# Stepwise mutation of a minibinder against a viral glycoside hydrolase

The target was a glycoside hydrolase from a viral metagenome.

Target sequence: MMAKRDEIADLLGIISPLETSIKKHEGFRKKSYLDSLGNPTVGWGHLLSSDTPAGIEYPELVLEEFFRQDVDAAIEDFGRLPLSTKSRKQLLPAQQEVLIEMIFNMGLPKVKRFKKMLGAIERGDTETAAKEMMKSDWAKQVGGRARTLQKKFMGKENDKNKR

Starting binder sequence: MKEEIFEILNELVEDPGAVDRVLAKLRDNFGLKKHQLEYVQLMILVAQKIARAEGNAGRPSEEDREEIAQVVEDMALQ

In silico complex, binder last:
């Protein structure tokens, strides 16, 4: 691919706050590698087909396309959380982004196991949902990322709008 | 070989929607493995995005088709 970075930025459009947050917290590799389970992986954690050898270098535009596809998949998976349509529609856009980022990071099956968090969301209890989010092994493992996502979920990242 | 690959890629100029047909021809004529087809598929999709941004309706440029053809030839010779 031609190295036209300014044209590439125009093609990708404005990077959303969700995409910026994910890239900030995910590791990046331009060459394929085998993860701890032996799965071929590249970019921001993109899983490749099982026959992929390690060490294949990918153009940056291809890695960005993998990332966009994975973000789109996480958005689709958000729709598969065990939440009623009512509860899903009552979530603020920032709250939806927090759940989508959690899905991107750990996968839909693991986010489904946050039963107390999801139950609190179903009841409209934002404070309990944020509390349960922080009680997880995930929160202990990712540390500051979890605190940032918790603040975003409770609306504290937008303090300038409190007035 | 590169010329044959390039001619198959030229089908995307006449029909930008023919990505699956083009990939099938590349697989069948040059024996590409699944991971190689996935790589080439993404190169094509990116080339089509660039083409749309340049006003060419998803028709990959000659330069991008040449680059993809070289990648496919390198894959076929492995």
């Amino acid at each position: 691919m031609m190295a036209k970075r300014d044209e590439i930025a125009d093609l990708l459009g404005i990077i959303s706050p969700l995409e910026t947050s994910i890239k900030k917290h995910e590791g990046f590799r331009k060459k394929s590698y085998l993860d701890s389970l032996g799965n071929p992986t590249v970019g921001w954690g993109h899983l490749l087909s099982s026959d992929t050898p390690a060490g294949i270098e990918y153009p940056e535009l291809v890695l960005e396309e993998f990332f966009r596809q994975d973000v789109d998949a996480a958005i689709e998976d958000f729709g598969r959380l065990p939440l009623s349509t009512k509860s899903r529609k009552q979530l603020l856009p920032a709250q939806q982004e927090v759940l989508i980022e959690m899905i991107f990071n750990m996968g839909l099956p693991k986010v489904k196991r946050f039963k107390k968090m999801l139950g609190a969301i179903e009841r409209g209890d934002t404070e309990t949902a944020a509390k349960e989010m922080m009680k997880s092994d995930w929160a202990k493992q990712v540390g500051g990322r979890a605190r940032t996502l918790q603040k975003k979920f409770m609306g504290k990242e937008n303090d300038k709008n409190k007035r | 070989m590169k010329e044959e690959i390039f001619e198959i890629l030229n089908e995307l100029v006449e029909d930008p929607g023919a990505v699956d047909r083009v990939l099938a021809k590349l697989r069948d004529n040059f024996g590409l493995k699944k991971h190689q087809l996935e790589y080439v598929q993404l190169m094509i999709l990116v080339a089509q995005k660039i083409a749309r941004a340049e006003g060419n309706a998803g028709r990959p440029s000659e330069e991008d088709r040449e680059e993809i053809a070289q990648v496919v030839e390198d894959m076929a010779l492995q």

All structures and binding outcomes described here were predicted by a computer model, not measured.

## Binder helix 3 and the preceding loop

The first step made the binder mutation Leu45Val in helix 3, where the leucine had only grazed target Gln69. Computed binding went up sharply, and the variant became the running best. Val45 packed against target Glu65, binder Ile50 gained contact with target Ile8, and binder Lys49 no longer lay near the like-charged target Arg68. In this background, the shorter side chain probably let the helix settle more snugly.

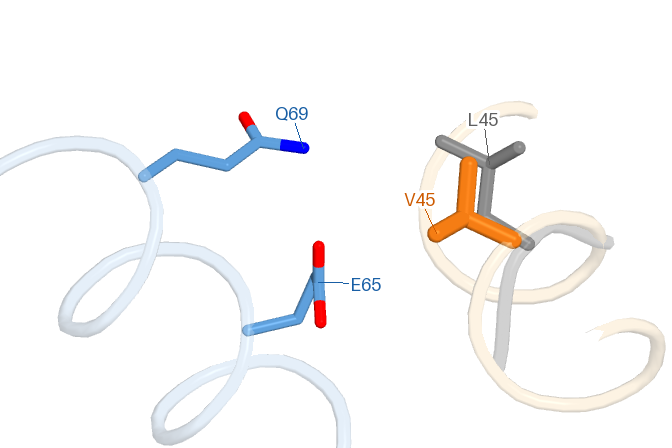
Leu45Val beside target Glu65 and Gln69, with the old side chain in gray, the new one in orange and target residues in blue. Throughout, dashed lines are the polar contacts of just the one model drawn; only those that persist from model to model count as bonds in the text.

Lys33Arg/His35Met/Glu67Asn came next. Binder His35 had rested against target Asp51, Thr52 and Pro53, with a backbone hydrogen bond to Asp51. Lys33, in the binder's loop, had brushed target Asp51, and Glu67, in helix 4, target Met1. By the model, the variant was far less likely to bind. It had no reliable placement on the target. Losing the histidine's fit was a plausible cause, although the mutations were not separated.

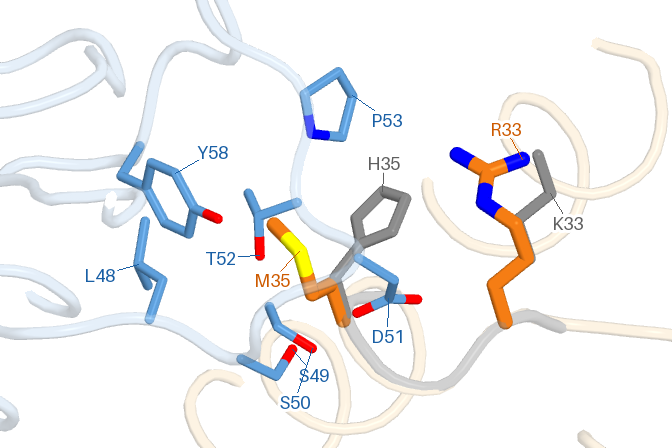
His35Met and Lys33Arg, overlaid on the earlier design's pose, near target Asp51, Thr52 and Pro53.

## Helices 3 and 4 and the target's N-terminus

Glu67Lys reversed the charge of the binder glutamate that lightly touched target Met1. Computed binding went down. The lysine found no stable partner, and although binder Glu54 was no longer near the like-charged target Glu7, these contacts did not explain the decline.

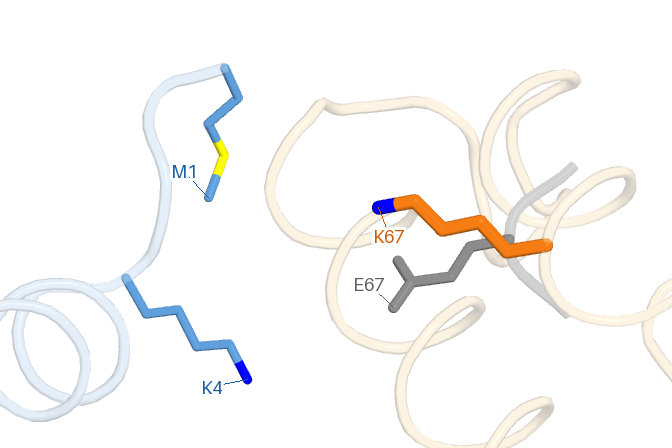
Glu67Lys with target Met1 and Lys4.

Lys34Asn/Leu42Tyr/Met43Phe altered helix 3. Binder Lys34 had contacted target Ser49 and made a backbone hydrogen bond to target Asp51. Binder Leu42 had sat against target Val62, Glu65 and Phe66, while its neighbor Met43 just reached Val62. A large fall in computed binding followed. The model settled on no dependable complex, possibly because the aromatic rings crowded the target helix, but no single mutation could be blamed.

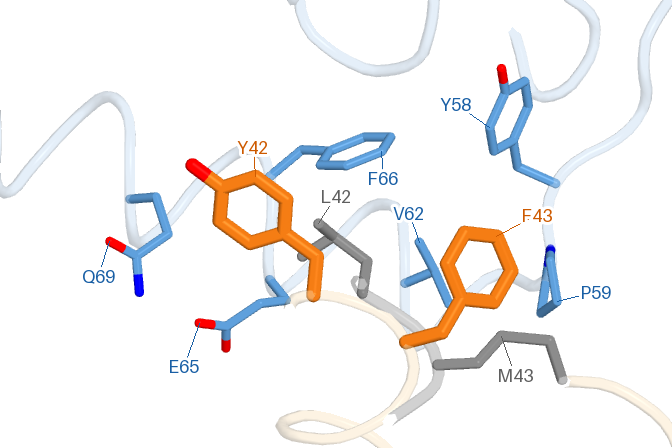
Leu42Tyr and Met43Phe with target Tyr58, Pro59, Val62, Glu65 and Phe66.

Glu67Thr put a small, neutral side chain in place of the glutamate at the edge of target Met1. This design was less likely to bind, by the model. Thr67 did pack against that methionine, so closer contact there was evidently not enough to replace the glutamate.

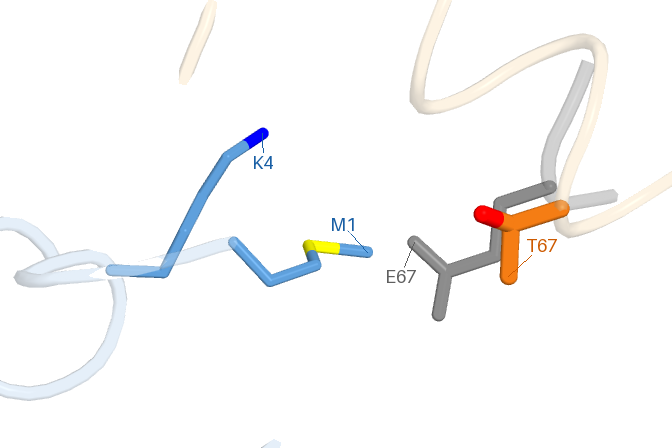
Glu67Thr with target Met1 and Lys4.

Glu38Gln removed the charge from a helix 3 residue that had hydrogen bonded to both the backbone and side chain of target Ser49 and leaned on target Phe66. The step lowered computed binding. Gln38 kept the backbone bond and the packing but lost the bond to the serine side chain, while binder Glu63 gained a salt bridge to target Lys4. An amide is a weaker hydrogen bond acceptor than a carboxylate, which may have mattered in this background.

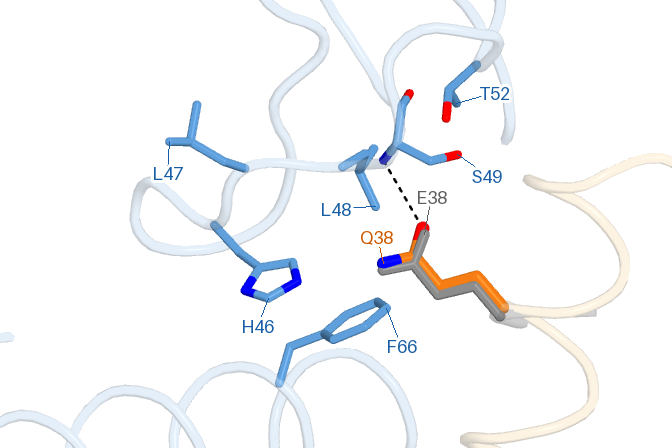
Glu38Gln among target Leu48, Ser49, Thr52 and Phe66.

With Glu67Trp, a large aromatic ring replaced the glutamate that skimmed target Met1. Computed binding held about level, and the mutation was not kept. Trp67 lay against target Pro59, and binder Asp64 formed a salt bridge with target Arg5. These gains may have offset the loss of the glutamate.

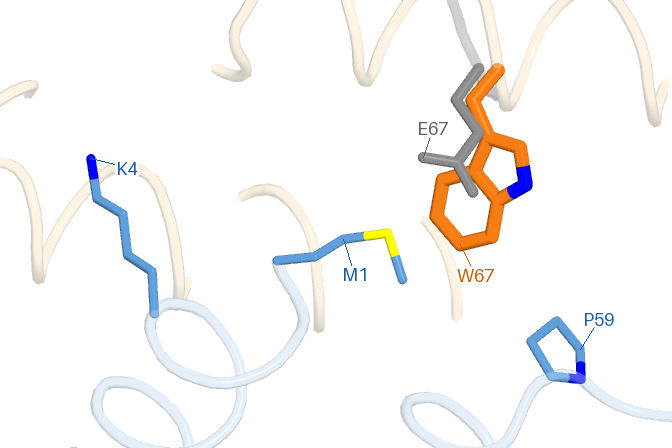
Glu67Trp with target Met1, Lys4 and Pro59.

Glu63Arg reversed a charge earlier in helix 4, where the glutamate had made marginal contact with target Lys4. The model found binding about as likely as before, so the running best stood. Arg63 packed against target Met2, suggesting a peripheral position that could change partners with little consequence.

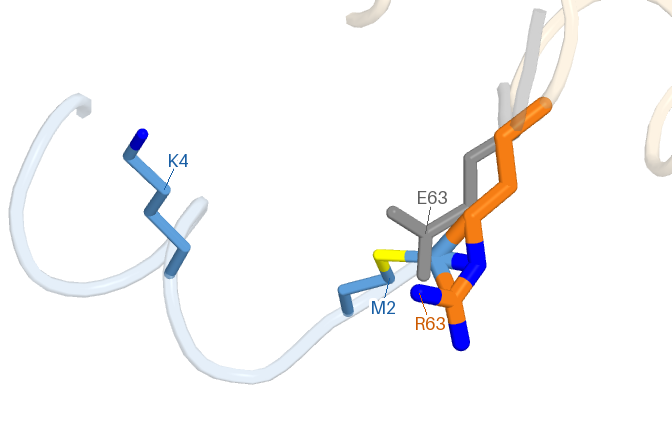
Glu63Arg with target Met2 and Lys4.

Glu67Arg made the same exchange at the glutamate that grazed target Met1. Here computed binding dropped steeply. Arg67 sat near the positively charged target Arg5, and binder Tyr39 lost its hydrogen bond to the backbone of target Glu57. Repulsion may have hurt both basic substitutions at this position, though charge alone could not explain why threonine and tryptophan differed.

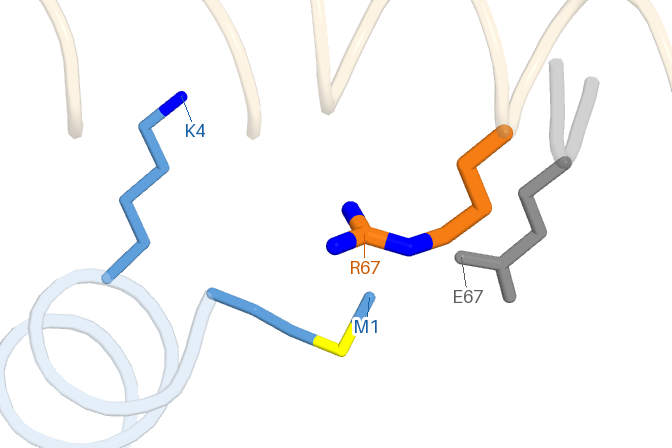
Glu67Arg with target Met1 and Lys4.

## The center and edges of the interface

Val46His changed a helix 3 residue that had nestled against target Leu61 and Glu65. The variant was much less likely to bind, by the model, and no credible bound arrangement emerged. The larger, more polar imidazole probably fitted poorly in a space suited to a compact hydrophobic group.

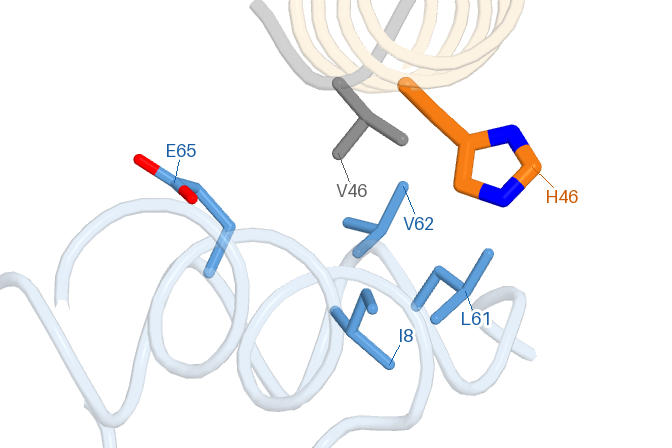
Val46His with target Ile8, Leu61, Val62 and Glu65.

Lys33Tyr/His35Lys/Glu38Arg involved binder residues facing a target loop. Lys33 had brushed target Asp51, His35 had covered target Asp51 to Pro53, and Glu38 had engaged target Ser49 and Phe66. Computed binding went down by a wide margin, and the binder could not be placed with confidence. Arginine cannot accept hydrogen bonds as glutamate does, which offered one explanation, but the other mutations may have contributed.

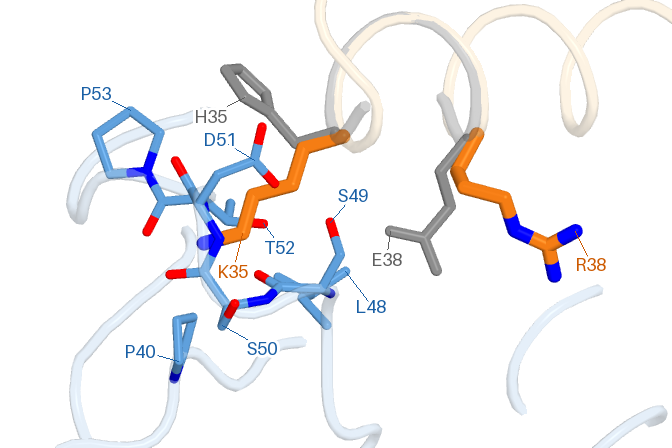
Glu38Arg and His35Lys, overlaid on the earlier design's pose, near target Ser49, Asp51, Thr52 and Pro53.

Glu67Leu introduced an aliphatic side chain where the glutamate had barely reached target Met1. The result was a large decrease in computed binding, with no trustworthy pose. The contacts did not reveal why leucine fared so much worse than tryptophan.

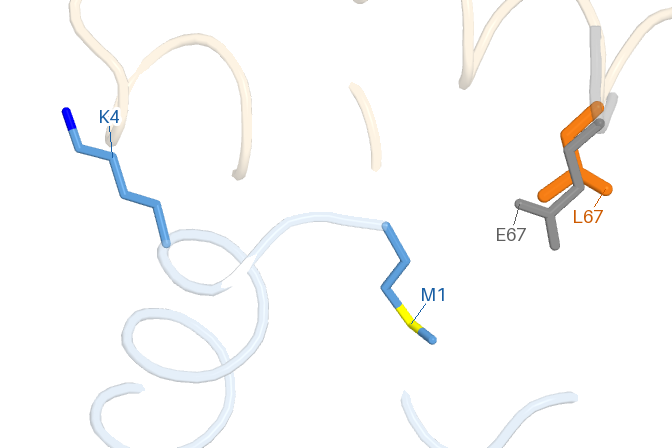
Glu67Leu with target Met1 and Lys4.

Glu38Tyr exchanged the carboxylate that bonded to target Ser49, on a side chain lying against target Phe66, for a phenol ring. By the model, binding became far less likely. No well-defined complex was obtained, perhaps because the ring was too bulky to reproduce the glutamate's approach to the serine backbone.

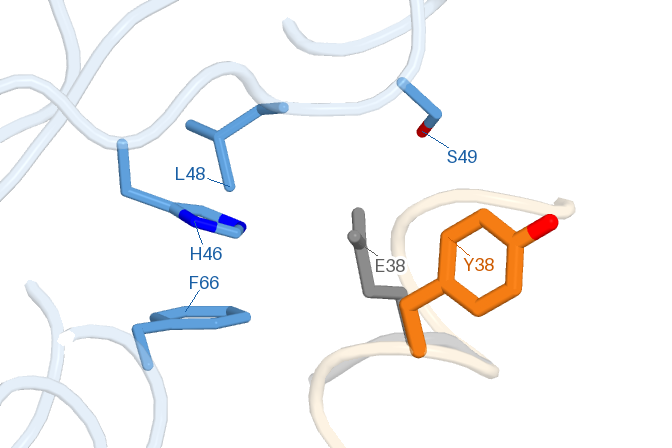
Glu38Tyr, overlaid on the earlier design's pose, near target His46, Leu48, Ser49 and Phe66.

## Helix 3 opposite the target's Glu65 and Lys4

Glu3Lys/Leu42Gly/Glu66Gln was applied to a running best that still carried only Leu45Val. Binder Leu42 had packed against target Val62, Glu65 and Phe66, whereas binder Glu3 in helix 1 and Glu66 in helix 4 had no persistent target contact. Computed binding went up, and all three mutations were carried forward.

Binder Lys3 and Gln66 likewise had no steady partners, and Gly42 only grazed target Val62 and Phe66. Binder Glu38 lost its contact with target Phe66 and its bond to the target Ser49 side chain, but kept the backbone bond. These losses did not explain the gain. Less bulk at position 42 may have eased the fit of the helix, or the reduced negative charge may have suited the acidic residues of the target site.

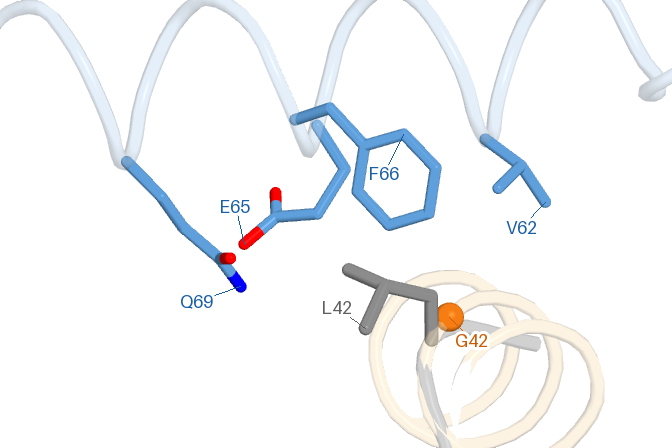
Leu42Gly with target Val62, Glu65, Phe66 and Gln69.

Val45Leu/Ala47Phe/Glu54Lys was then made in helix 3 of the new running best. Val45 had rested on target Glu65, Ala47 had no lasting contact, and Glu54 had formed a salt bridge with target Lys4. Computed binding was essentially unchanged, and the mutations were not retained. Leu45 now packed against target Glu65 and Phe47 against target Met1, but Lys54 faced target Lys4 with a like charge. Binder Tyr39 lost its bond to target Glu57, and binder Asp64 its contact with Met1. Gains and losses may have cancelled.

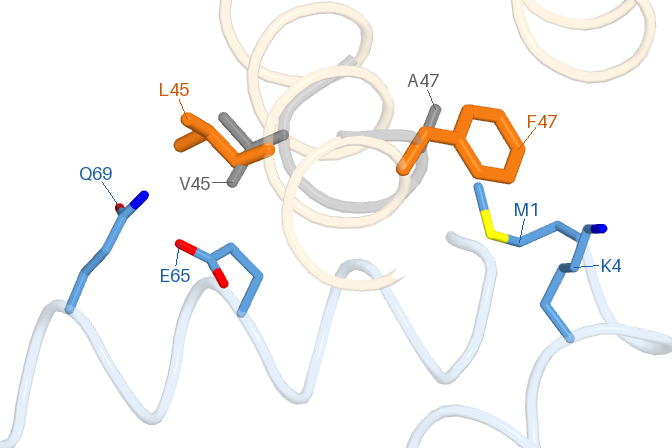
Val45Leu and Ala47Phe with target Met1, Lys4, Glu65 and Gln69.

## The interface as a whole

The best design overall was Glu3Lys/Leu42Gly/Leu45Val/Glu66Gln, which by the model was far more likely to bind than the start and had a confidently predicted interface.

Final binder sequence: MKKEIFEILNELVEDPGAVDRVLAKLRDNFGLKKHQLEYVQGMIVVAQKIARAEGNAGRPSEEDRQEIAQVVEDMALQ

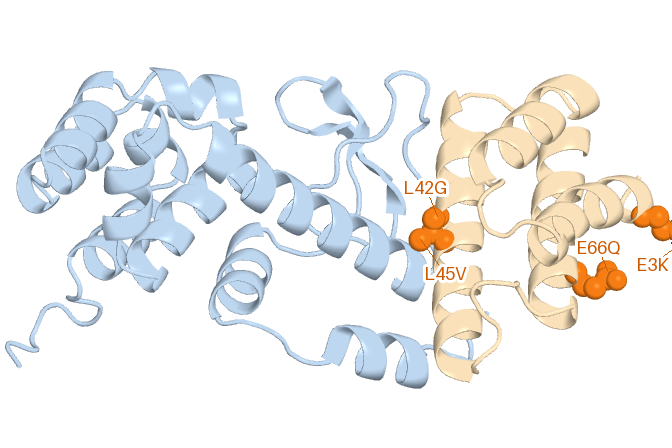
The final complex, with the target in pale blue, the binder in pale orange and side chains that differ from the start as orange spheres.

The predictions favored an interface carried by binder helix 3. At one end, Lys34 and His35 lay along the target loop from Ser49 to Pro53, and position 38 needed a hydrogen bond acceptor, preferably glutamate, for the Ser49 backbone. Binder Tyr39, never mutated, covered target Ile56, Tyr58 and Pro59. Opposite target Leu61 to Phe66, compact residues were favored: valine at 45 and 46, and glycine at 42, although glycine was never tested alone and leucine at 45 was tolerated in one later combination. Further along, binder Ile50 met target Met1 and Ile8, and binder Lys49 and Glu54 supplied opposite charges for target Glu65 and Lys4. In helix 4, only tryptophan matched glutamate at position 67.

The predictions argued against histidine at 46, glutamine or tyrosine at 38, and basic residues, threonine or leucine at 67. Less certainly, since the mutations came in groups, they also disfavored replacing His35 or placing aromatic rings at 42 and 43.